# A nanobody against the strand and helix face of SUMO

A phenylalanine sits at the heart of this site on small ubiquitin-related modifier (SUMO), on a strand that runs beside a helix, with lysines and an arginine nearby. The binder is a nanobody, a single antibody domain. All the structures and binding outcomes described here come from computation, and none has been measured.

Target sequence: MADEKPKEGVKTENNDHINLKVAGQEGSVVQFKIKSHTPLSKLLKAYCERQGMSMKQIRFQFDGQPINETDTPAQLEMEAEDTIGVFQQQTGGVY

Starting nanobody: ELQLVESGGGLVQAGGSLTVSCAASGFTISNYPMGWSRQAPGKERELVAGIYSDQLEMYADTVKGRFTISRDNAKNTLYLQMNSLKPEDTAMYYCARPAHNPGRGPNGYDYWGQGTQVTVSG

This is the structural model for those sequences.
């Protein structure tokens, strides 16, 4: 019998929790334990509630890129102890 | 009538373990995010752990890897397992339900209990 193990994409077992960090500009860090297929928007909302912040006032980045509403740790290929950055929401131009 | 009643606090040696519990009545805890806060004398209240679903838990960096939040939905009870306790973990521990409308109650929570004292001696 040929082997049955897929060579790539061991994701089939992969709604496991991973530990992520969210780091604020003031140097604070909050830890999250999240299942890999859970939308990151839930984590970011929890962070804002903990910090007393509005989602409208800040934005989040991973690896230099904005995090979209439906992104998951699995989709962004996040690993344990990866860090999400928190930044002030950029204000649009004044006219 | 909504109530949160904490228990299980006590005196423990540094390096020891302790579990505190929070019995909820008047609502079903599995329908809400729940959290544990602590307040040491002279310090601000700190949210140390939260459970938002079976898929999402949050921890303060100060308790990373030492504390575990959980709940037993059949008993409507929230838990905080604390391991490797340090003297700086000494505080009154409160469970809370996050505010549905931010800005109500302390630290944005709607409901919180009377607390249970945890004292860690070196």
């Amino acid at each position: 019998m040929a082997d049955e193990k897929p060579k790539e994409g061991v994701k089939t077992e992969n709604n496991d929790h991973i530990n992520l960090k969210v780091a604020g500009q003031e140097g604070s860090v909050v830890q999250f334990k999240i299942k890999s297929h859970t939308p990151l928007s839930k984590l970011l909302k929890a962070y804002c509630e903990r910090q007393g912040m509005s989602m409208k006032q800040i934005r989040f980045q991973f690896d230099g890129q904005p995090i979209n509403e439906t992104d998951t740790p699995a989709q962004l290929e996040m690993e344990a102890e990866d860090t999400i950055g928190v930044f002030q929401q950029q204000t649009g131009g004044v006219y | 009538e909504l109530q949160l009643v904490e228990s299980g606090g006590g005196l423990v040696q540094a390096g020891g373990s302790l579990t505190v519990s929070c019995a909820a009545s008047g609502f079903t805890i599995s329908n809400y995010p729940m959290g544990w806060s602590r307040q040491a004398p002279g310090k601000e209240r700190e949210l140390v752990a939260g459970i938002y679903s079976d898929q999402l838990e949050m921890y303060a960096d100060t308790v990373k890897g030492r504390f575990t939040i959980s709940r037993d939905n059949a008993k409507n009870t929230l838990y905080l397992q604390m391991n490797s306790l340090k003297p700086e973990d000494t505080a009154m521990y409160y469970c809370a339900r996050p505010a549905h409308n931010p800005g109500r109650g302390p630290n944005g929570y709607d409901y919180w209990g009377q607390g249970t004292q945890v004292t860690v001696s070196g």

Residues are numbered sequentially along each chain, without an antibody numbering scheme. In the starting model, the nanobody meets SUMO mainly through CDR2, its second complementarity-determining region. Binder Q55, E57 and Y59 form backbone-to-backbone hydrogen bonds with target K35, K33 and Q31, respectively, as neighbouring strands do in a sheet. Between them, binder L56 and M58 lie against the target's phenylalanine, F32, and reach its helix.

Each design is made from the best one so far, called the reference, and compared with it. The starting nanobody is the first reference.

## The CDR3 loop and the CDR2 face

Q: Binder N101, in CDR3, has no steady contact with the target. What does N101G do?

A: The change is predicted to strengthen binding, and this design becomes the reference. Glycine makes no steady contact either, so the contacts do not explain the gain. It may let the loop adopt a more favorable backbone shape.

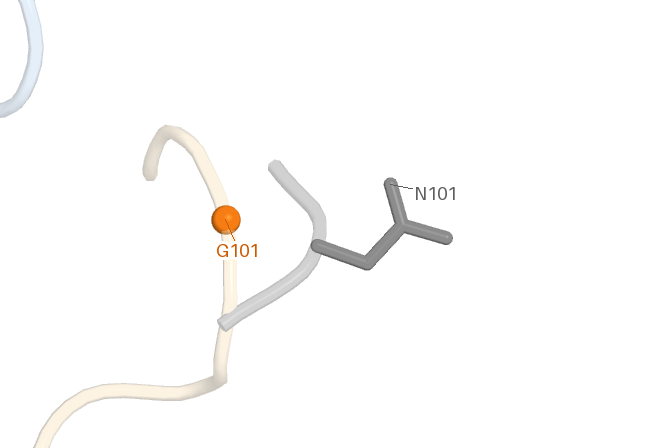
Close-up of N101G, with the old side chain gray and the new one orange; target residues are blue in these views, but none is near enough to appear here. Only one of the repeated predictions is pictured each time, with dashes for its possible hydrogen bonds; only those that persist from model to model count as bonds in the text.

Q: Binder Y52, in CDR2, rests against A46 on the target helix. How does Y52N fare?

A: Predicted binding weakens sharply, and Y52 stays. The asparagine only grazes target K42, A46 and E49. Binder D54 and M58 gain packing against K42 and A46, respectively, but D54 loses its hydrogen bond to target H17, and binder Q55 loses its backbone bond and packing with K35. The tyrosine ring probably helps position the neighbouring stretch of CDR2.

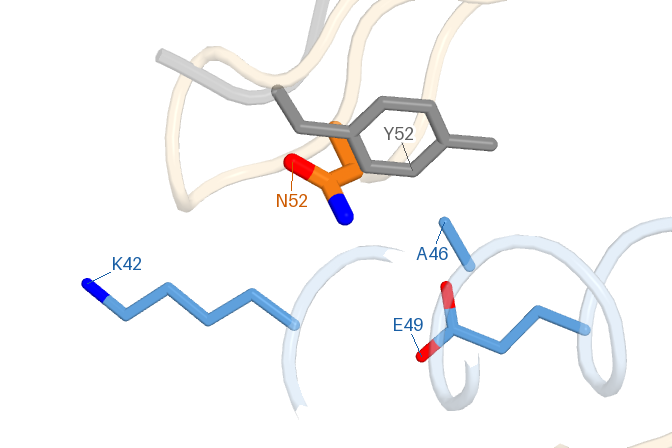
Y52N beside target K42, A46 and E49.

Q: Binder L56, in CDR2, nestles between I34 on the target strand and K42 and L43 on the helix. What follows from L56A?

A: It is predicted to weaken binding greatly, so the reference keeps leucine. The model finds no reliable placement for this nanobody. Alanine is likely too short to fill the nonpolar space between strand and helix.

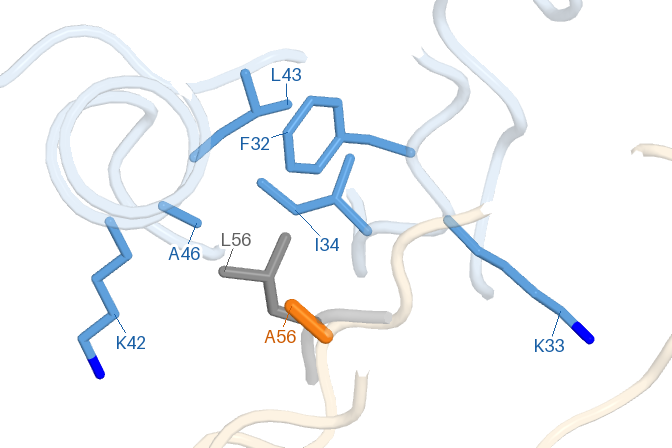
L56A laid onto the reference pose, among target F32, K33, I34, K42, L43 and A46.

Q: Binder E57, in CDR2, pairs its backbone with target K33 and also lies against that residue. What happens with E57D?

A: Binding is predicted to weaken, and the change is dropped. The backbone hydrogen bond survives, but the packing against K33 is lost. Aspartate keeps the negative charge while being one carbon shorter, which suggests that reach matters here.

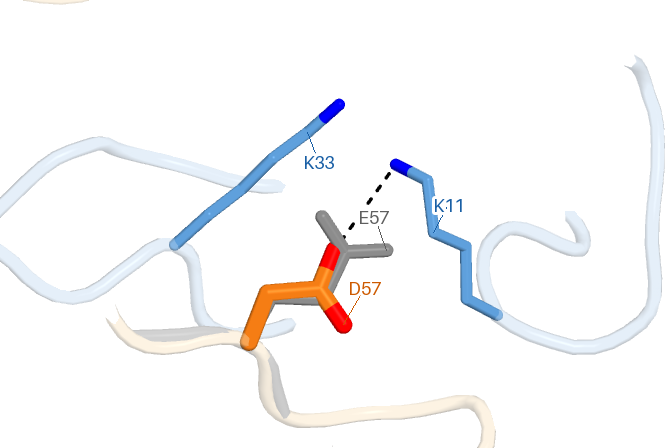
E57D with target K11 and K33, the old binder laid onto the new pose.

Q: Binder M58, in CDR2, touches target V30 and F32 on the strand and R50 on the helix. What is the effect of M58D?

A: A large weakening of binding is predicted, and M58 remains. The pose is too uncertain for new contacts to be read. Although aspartate could in principle pair with R50, placing a short, charged group against V30 and F32 probably costs much more than that would return.

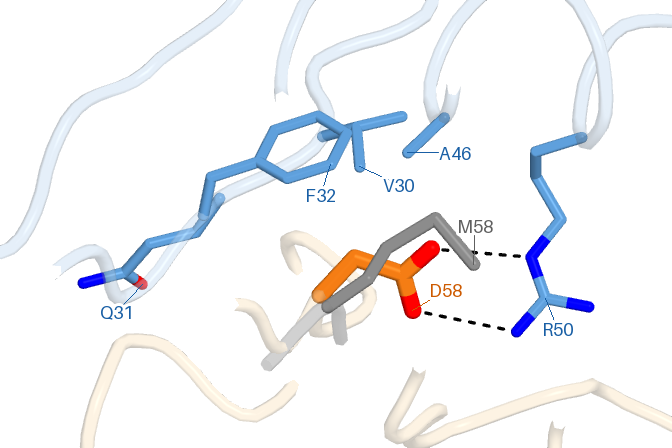
M58D among target V30, Q31, F32, A46 and R50.

Q: Binder G105, in CDR3, just brushes target R50. How does G105Q compare?

A: Predicted binding stays about the same, and the reference stands. The glutamine finds no lasting contact, so its amide seems to add nothing to the interface.

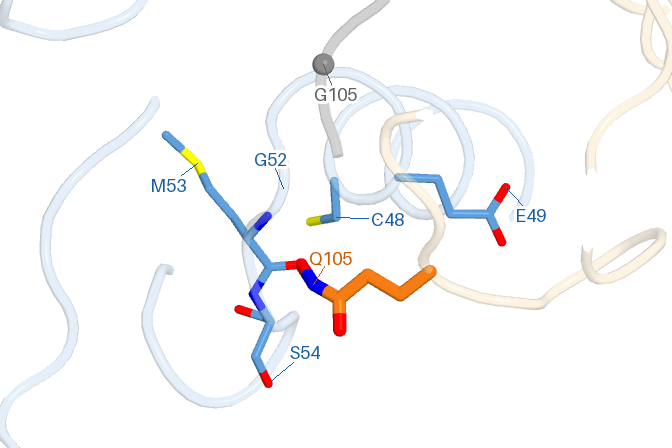
G105Q near target C48, E49, G52, M53 and S54, the old binder laid onto the new pose.

## The CDR2 turn beside target H17 and K35

Q: Binder Q55 shares a backbone hydrogen bond with target K35 and leans on both K35 and the loop residue T38. What does Q55D do?

A: This design is predicted to strengthen binding and becomes the reference, now carrying Q55D+N101G. Aspartate keeps the backbone bond and the packing, and adds a salt bridge with K35 and a hydrogen bond to T38. The likely reason for the gain is that its carboxylate suits both the positive lysine and the threonine hydroxyl.

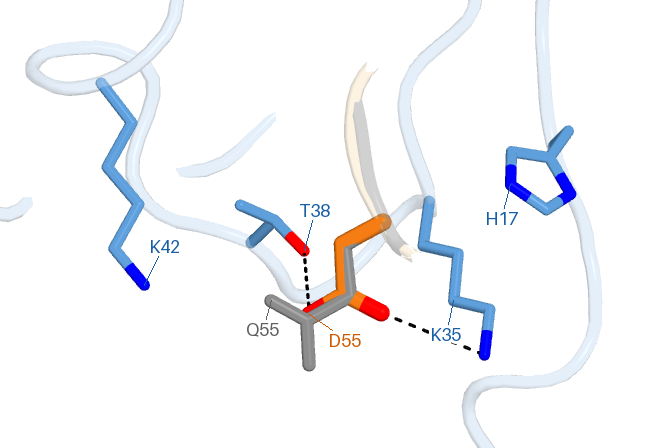
Q55D with target H17, K35, T38 and K42.

Q: Next door, binder D54 is linked to target H17 by a hydrogen bond involving the backbone. What comes of D54L?

A: Leucine is predicted to weaken binding, so D54 is kept. The bond to H17 persists, leaving the loss unexplained by contacts. Aspartate may better suit the turn's shape or the positive charge of the nearby target surface.

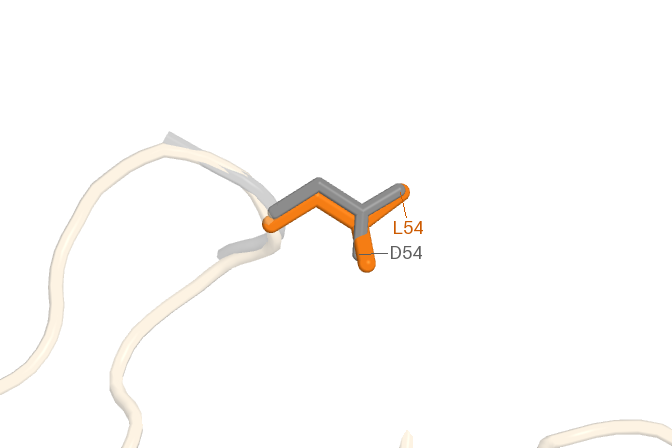
D54L, with no target residue close enough to be drawn.

## Along the CDR3 loop

Q: Binder H100 has no stable partner on the target. Does H100E alter binding?

A: The prediction is essentially unchanged, and histidine stays. Glutamate also lacks a steady contact, and its charge is presumably too far from the target's basic residues to matter.

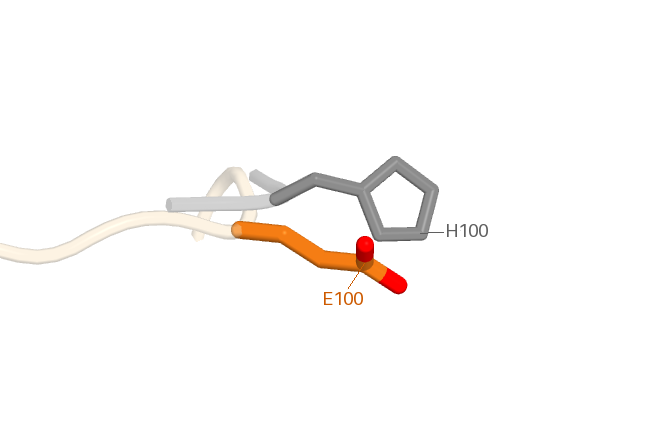
H100E, with no target residue within drawing range.

Q: In the current reference, binder G105 makes no steady target contact. What about G105A?

A: Modelled binding holds level, so the change is not carried forward. Alanine does not engage the target, and the loop appears to accommodate its methyl group.

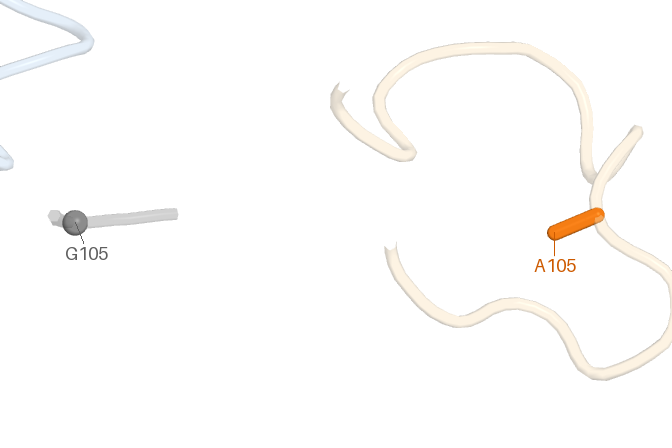
G105A, the old binder laid onto the new pose, with no target residue near enough to show.

Q: G105L puts a larger, nonpolar side chain at that same noncontacting position. How does it fare?

A: It is predicted to leave binding much as it is, and glycine remains. Leucine gains no steady contact. With glutamine, alanine and leucine all behaving alike, this position seems indifferent to side chain size.

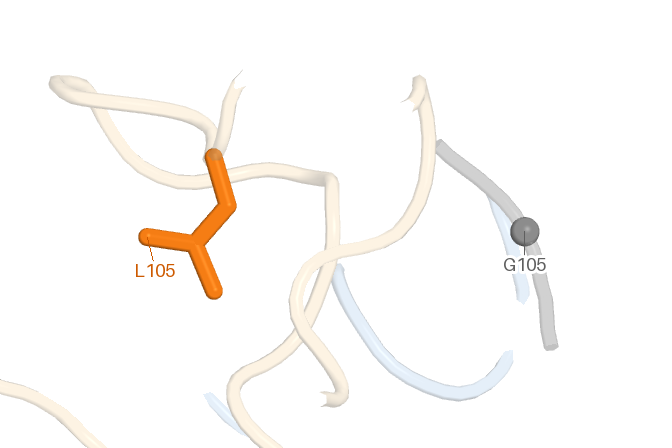
G105L, the old binder laid onto the new pose, without any target residue close enough to draw.

Q: Binder R104 carries a positive charge and has no lasting contact with SUMO. What does R104Y do?

A: No clear shift in binding is predicted, and the reference keeps arginine. Tyrosine likewise has no steady partner. Elsewhere, binder L56 picks up packing against target F32, as in the starting model, with no evident benefit.

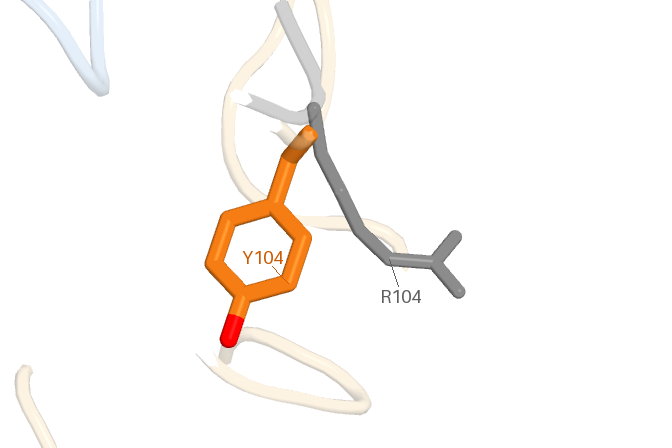
R104Y, with no target residue near enough to appear.

## The helix, the strand and the binder loops

Q: Back in CDR2, binder Y52 lies against target A46. What happens with Y52T?

A: Binding is predicted to weaken greatly, and the design is set aside. Threonine hardly reaches A46, and the nanobody shifts. Binder L56 and M58 gain packing against target F32 and A46, respectively, while D54 loses its bond to H17 and D55 loses its backbone bond and packing with K35. As with asparagine, a small side chain here seems to unsettle that end of the strand pairing.

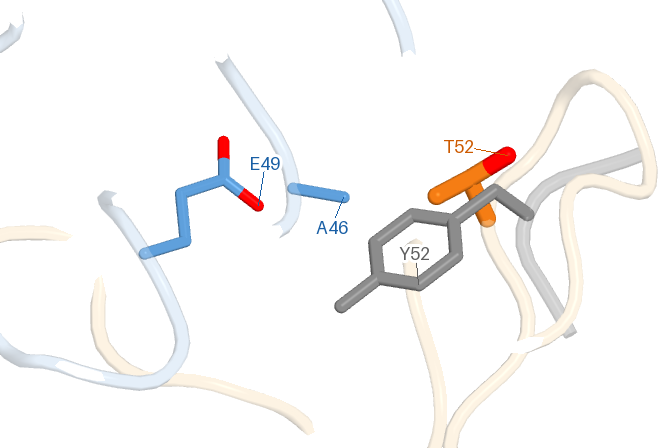
Y52T beside target A46 and E49.

Q: Binder E57 lies along target K33, their backbones hydrogen bonded. What is the effect of E57R?

A: The model predicts much weaker binding, so glutamate stays. No dependable pose emerges. Arginine would put a positive charge beside K33, and repulsion is a plausible cause. Together with E57D, this suggests that both charge and length count.

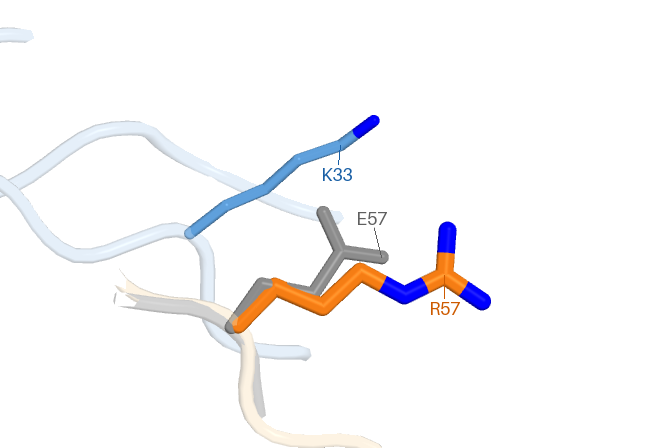
E57R laid onto the reference pose, next to target K33.

Q: Binder M58 spans target V30, F32 and R50. How does M58V compare?

A: Valine is predicted to weaken binding severely, and the reference is unchanged. The model cannot settle on a bound arrangement. Being nonpolar is apparently not enough: valine and aspartate both lack methionine's long, flexible reach.

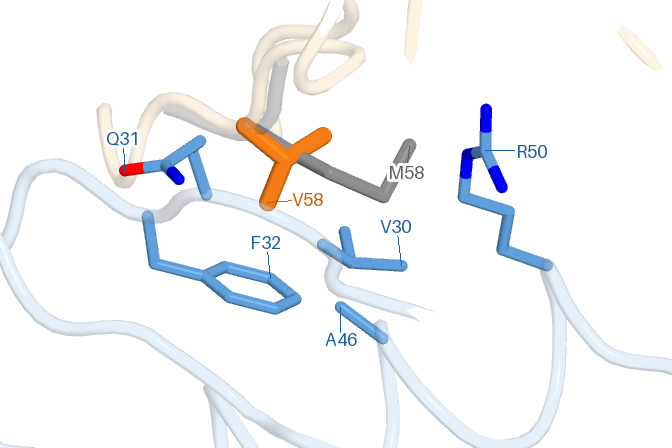
M58V laid onto the reference pose, among target V30, Q31, F32, A46 and R50.

Q: Y52W exchanges the binder's ring against target A46 for a larger one. What follows?

A: Predicted binding weakens, though less than with asparagine or threonine, and tyrosine is retained. Tryptophan still rests on A46, while target K42 gains a hydrogen bond from binder S53 and a salt bridge with binder D55. These added contacts do not account for the loss. An aromatic ring seems to preserve much of the position's role, with tyrosine perhaps the closer fit.

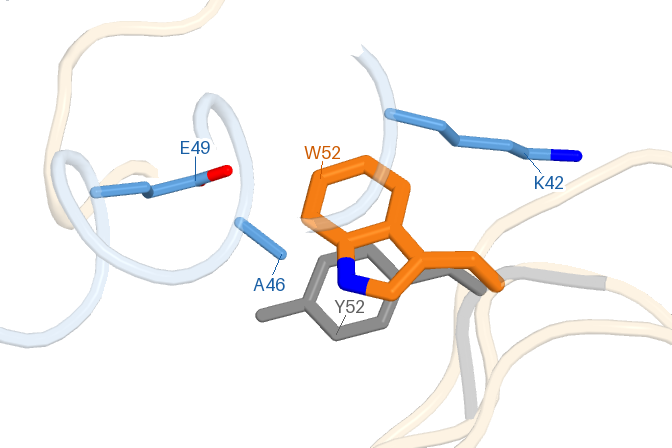
Y52W beside target K42, A46 and E49.

Q: Binder P98, near the beginning of CDR3, has no steady contact with the target. What does P98L do?

A: The change is predicted to strengthen binding, and it joins Q55D+N101G in the reference. Leucine has no steady target contact either, so any explanation is tentative. Replacing proline frees the backbone and may help CDR3 settle against the rest of the nanobody.

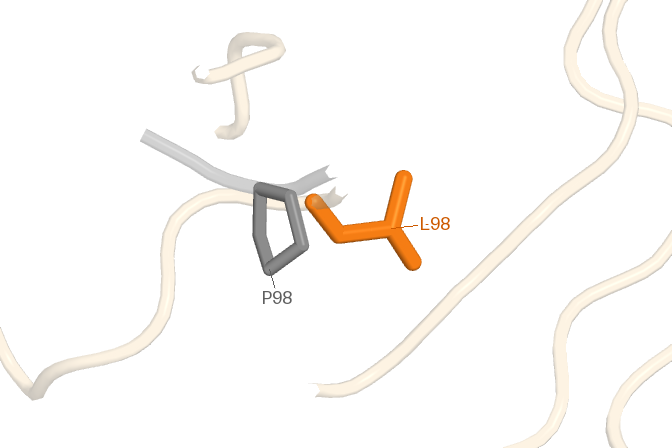
P98L, with no target residue close enough to be shown.

Q: Binder L56 fits against target I34, K42 and L43. How does L56S fare?

A: Serine is predicted to weaken binding by a wide margin, and leucine stays. As with alanine, the nanobody cannot be placed with confidence. Both probably leave the space between strand and helix unfilled, and serine also brings a polar hydroxyl to a nonpolar surface.

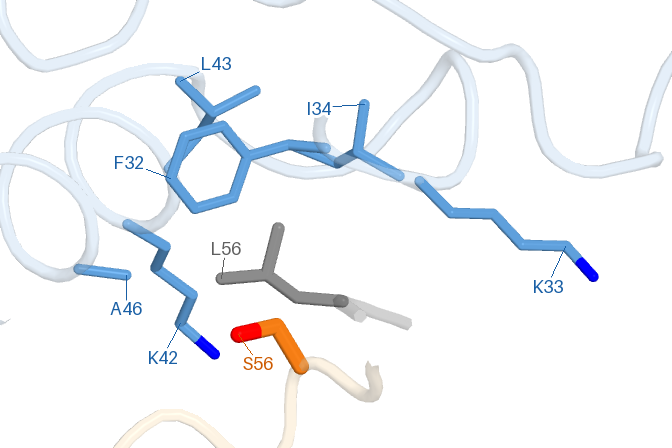
L56S among target F32, K33, I34, K42, L43 and A46.

## The whole interface

The best design overall carries Q55D+P98L+N101G. It is predicted to bind far more strongly than the starting nanobody, and its interface is modelled with confidence.

Final nanobody: ELQLVESGGGLVQAGGSLTVSCAASGFTISNYPMGWSRQAPGKERELVAGIYSDDLEMYADTVKGRFTISRDNAKNTLYLQMNSLKPEDTAMYYCARLAHGPGRGPNGYDYWGQGTQVTVSG

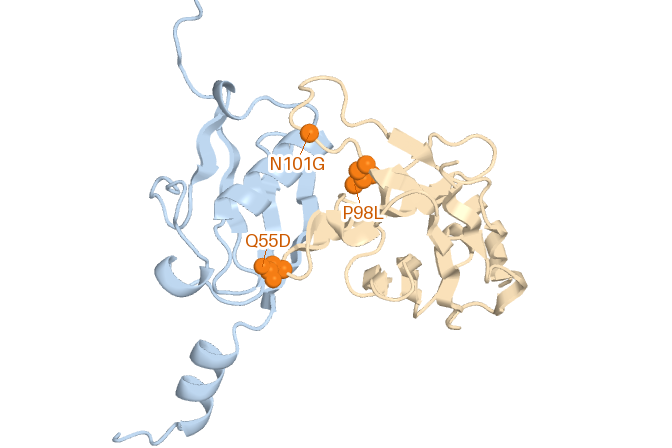
The whole final complex, with the target pale blue, the binder pale orange and the changes Q55D+P98L+N101G marked by orange spheres.

## What this face of SUMO wants

The predictions favor a binder that pairs its backbone with the target strand, here through positions 55, 57 and 59 opposite target K35, K33 and Q31. Around that pairing, binder Y59 rests on target K33. In the framework, L47 hydrogen bonds with target R50, D61 touches V29 and bonds to Q31, and K64 lies against Q31, close to the like charge of target K21. No design tests these supporting side chains.

Between strand and helix, the predictions favor substantial nonpolar side chains: leucine at binder 56, against target I34, K42 and L43, and methionine at 58, against V30, F32 and R50. Over target A46 they favor an aromatic ring at 52, with tyrosine ahead of tryptophan. Along the lysine-bearing edge they prefer acids, with aspartate at 55 for K35 and T38, and glutamate at 57 beside K33. Aspartate also ranks above leucine at 54.

In CDR3, leucine at 98 and glycine at 101 are favored without steady target contact, while the changes tried at 100, 104 and 105 make little difference. The choices to avoid, judging by the largest predicted losses, are small or short side chains at 52, 56 and 58, and a positive charge at 57.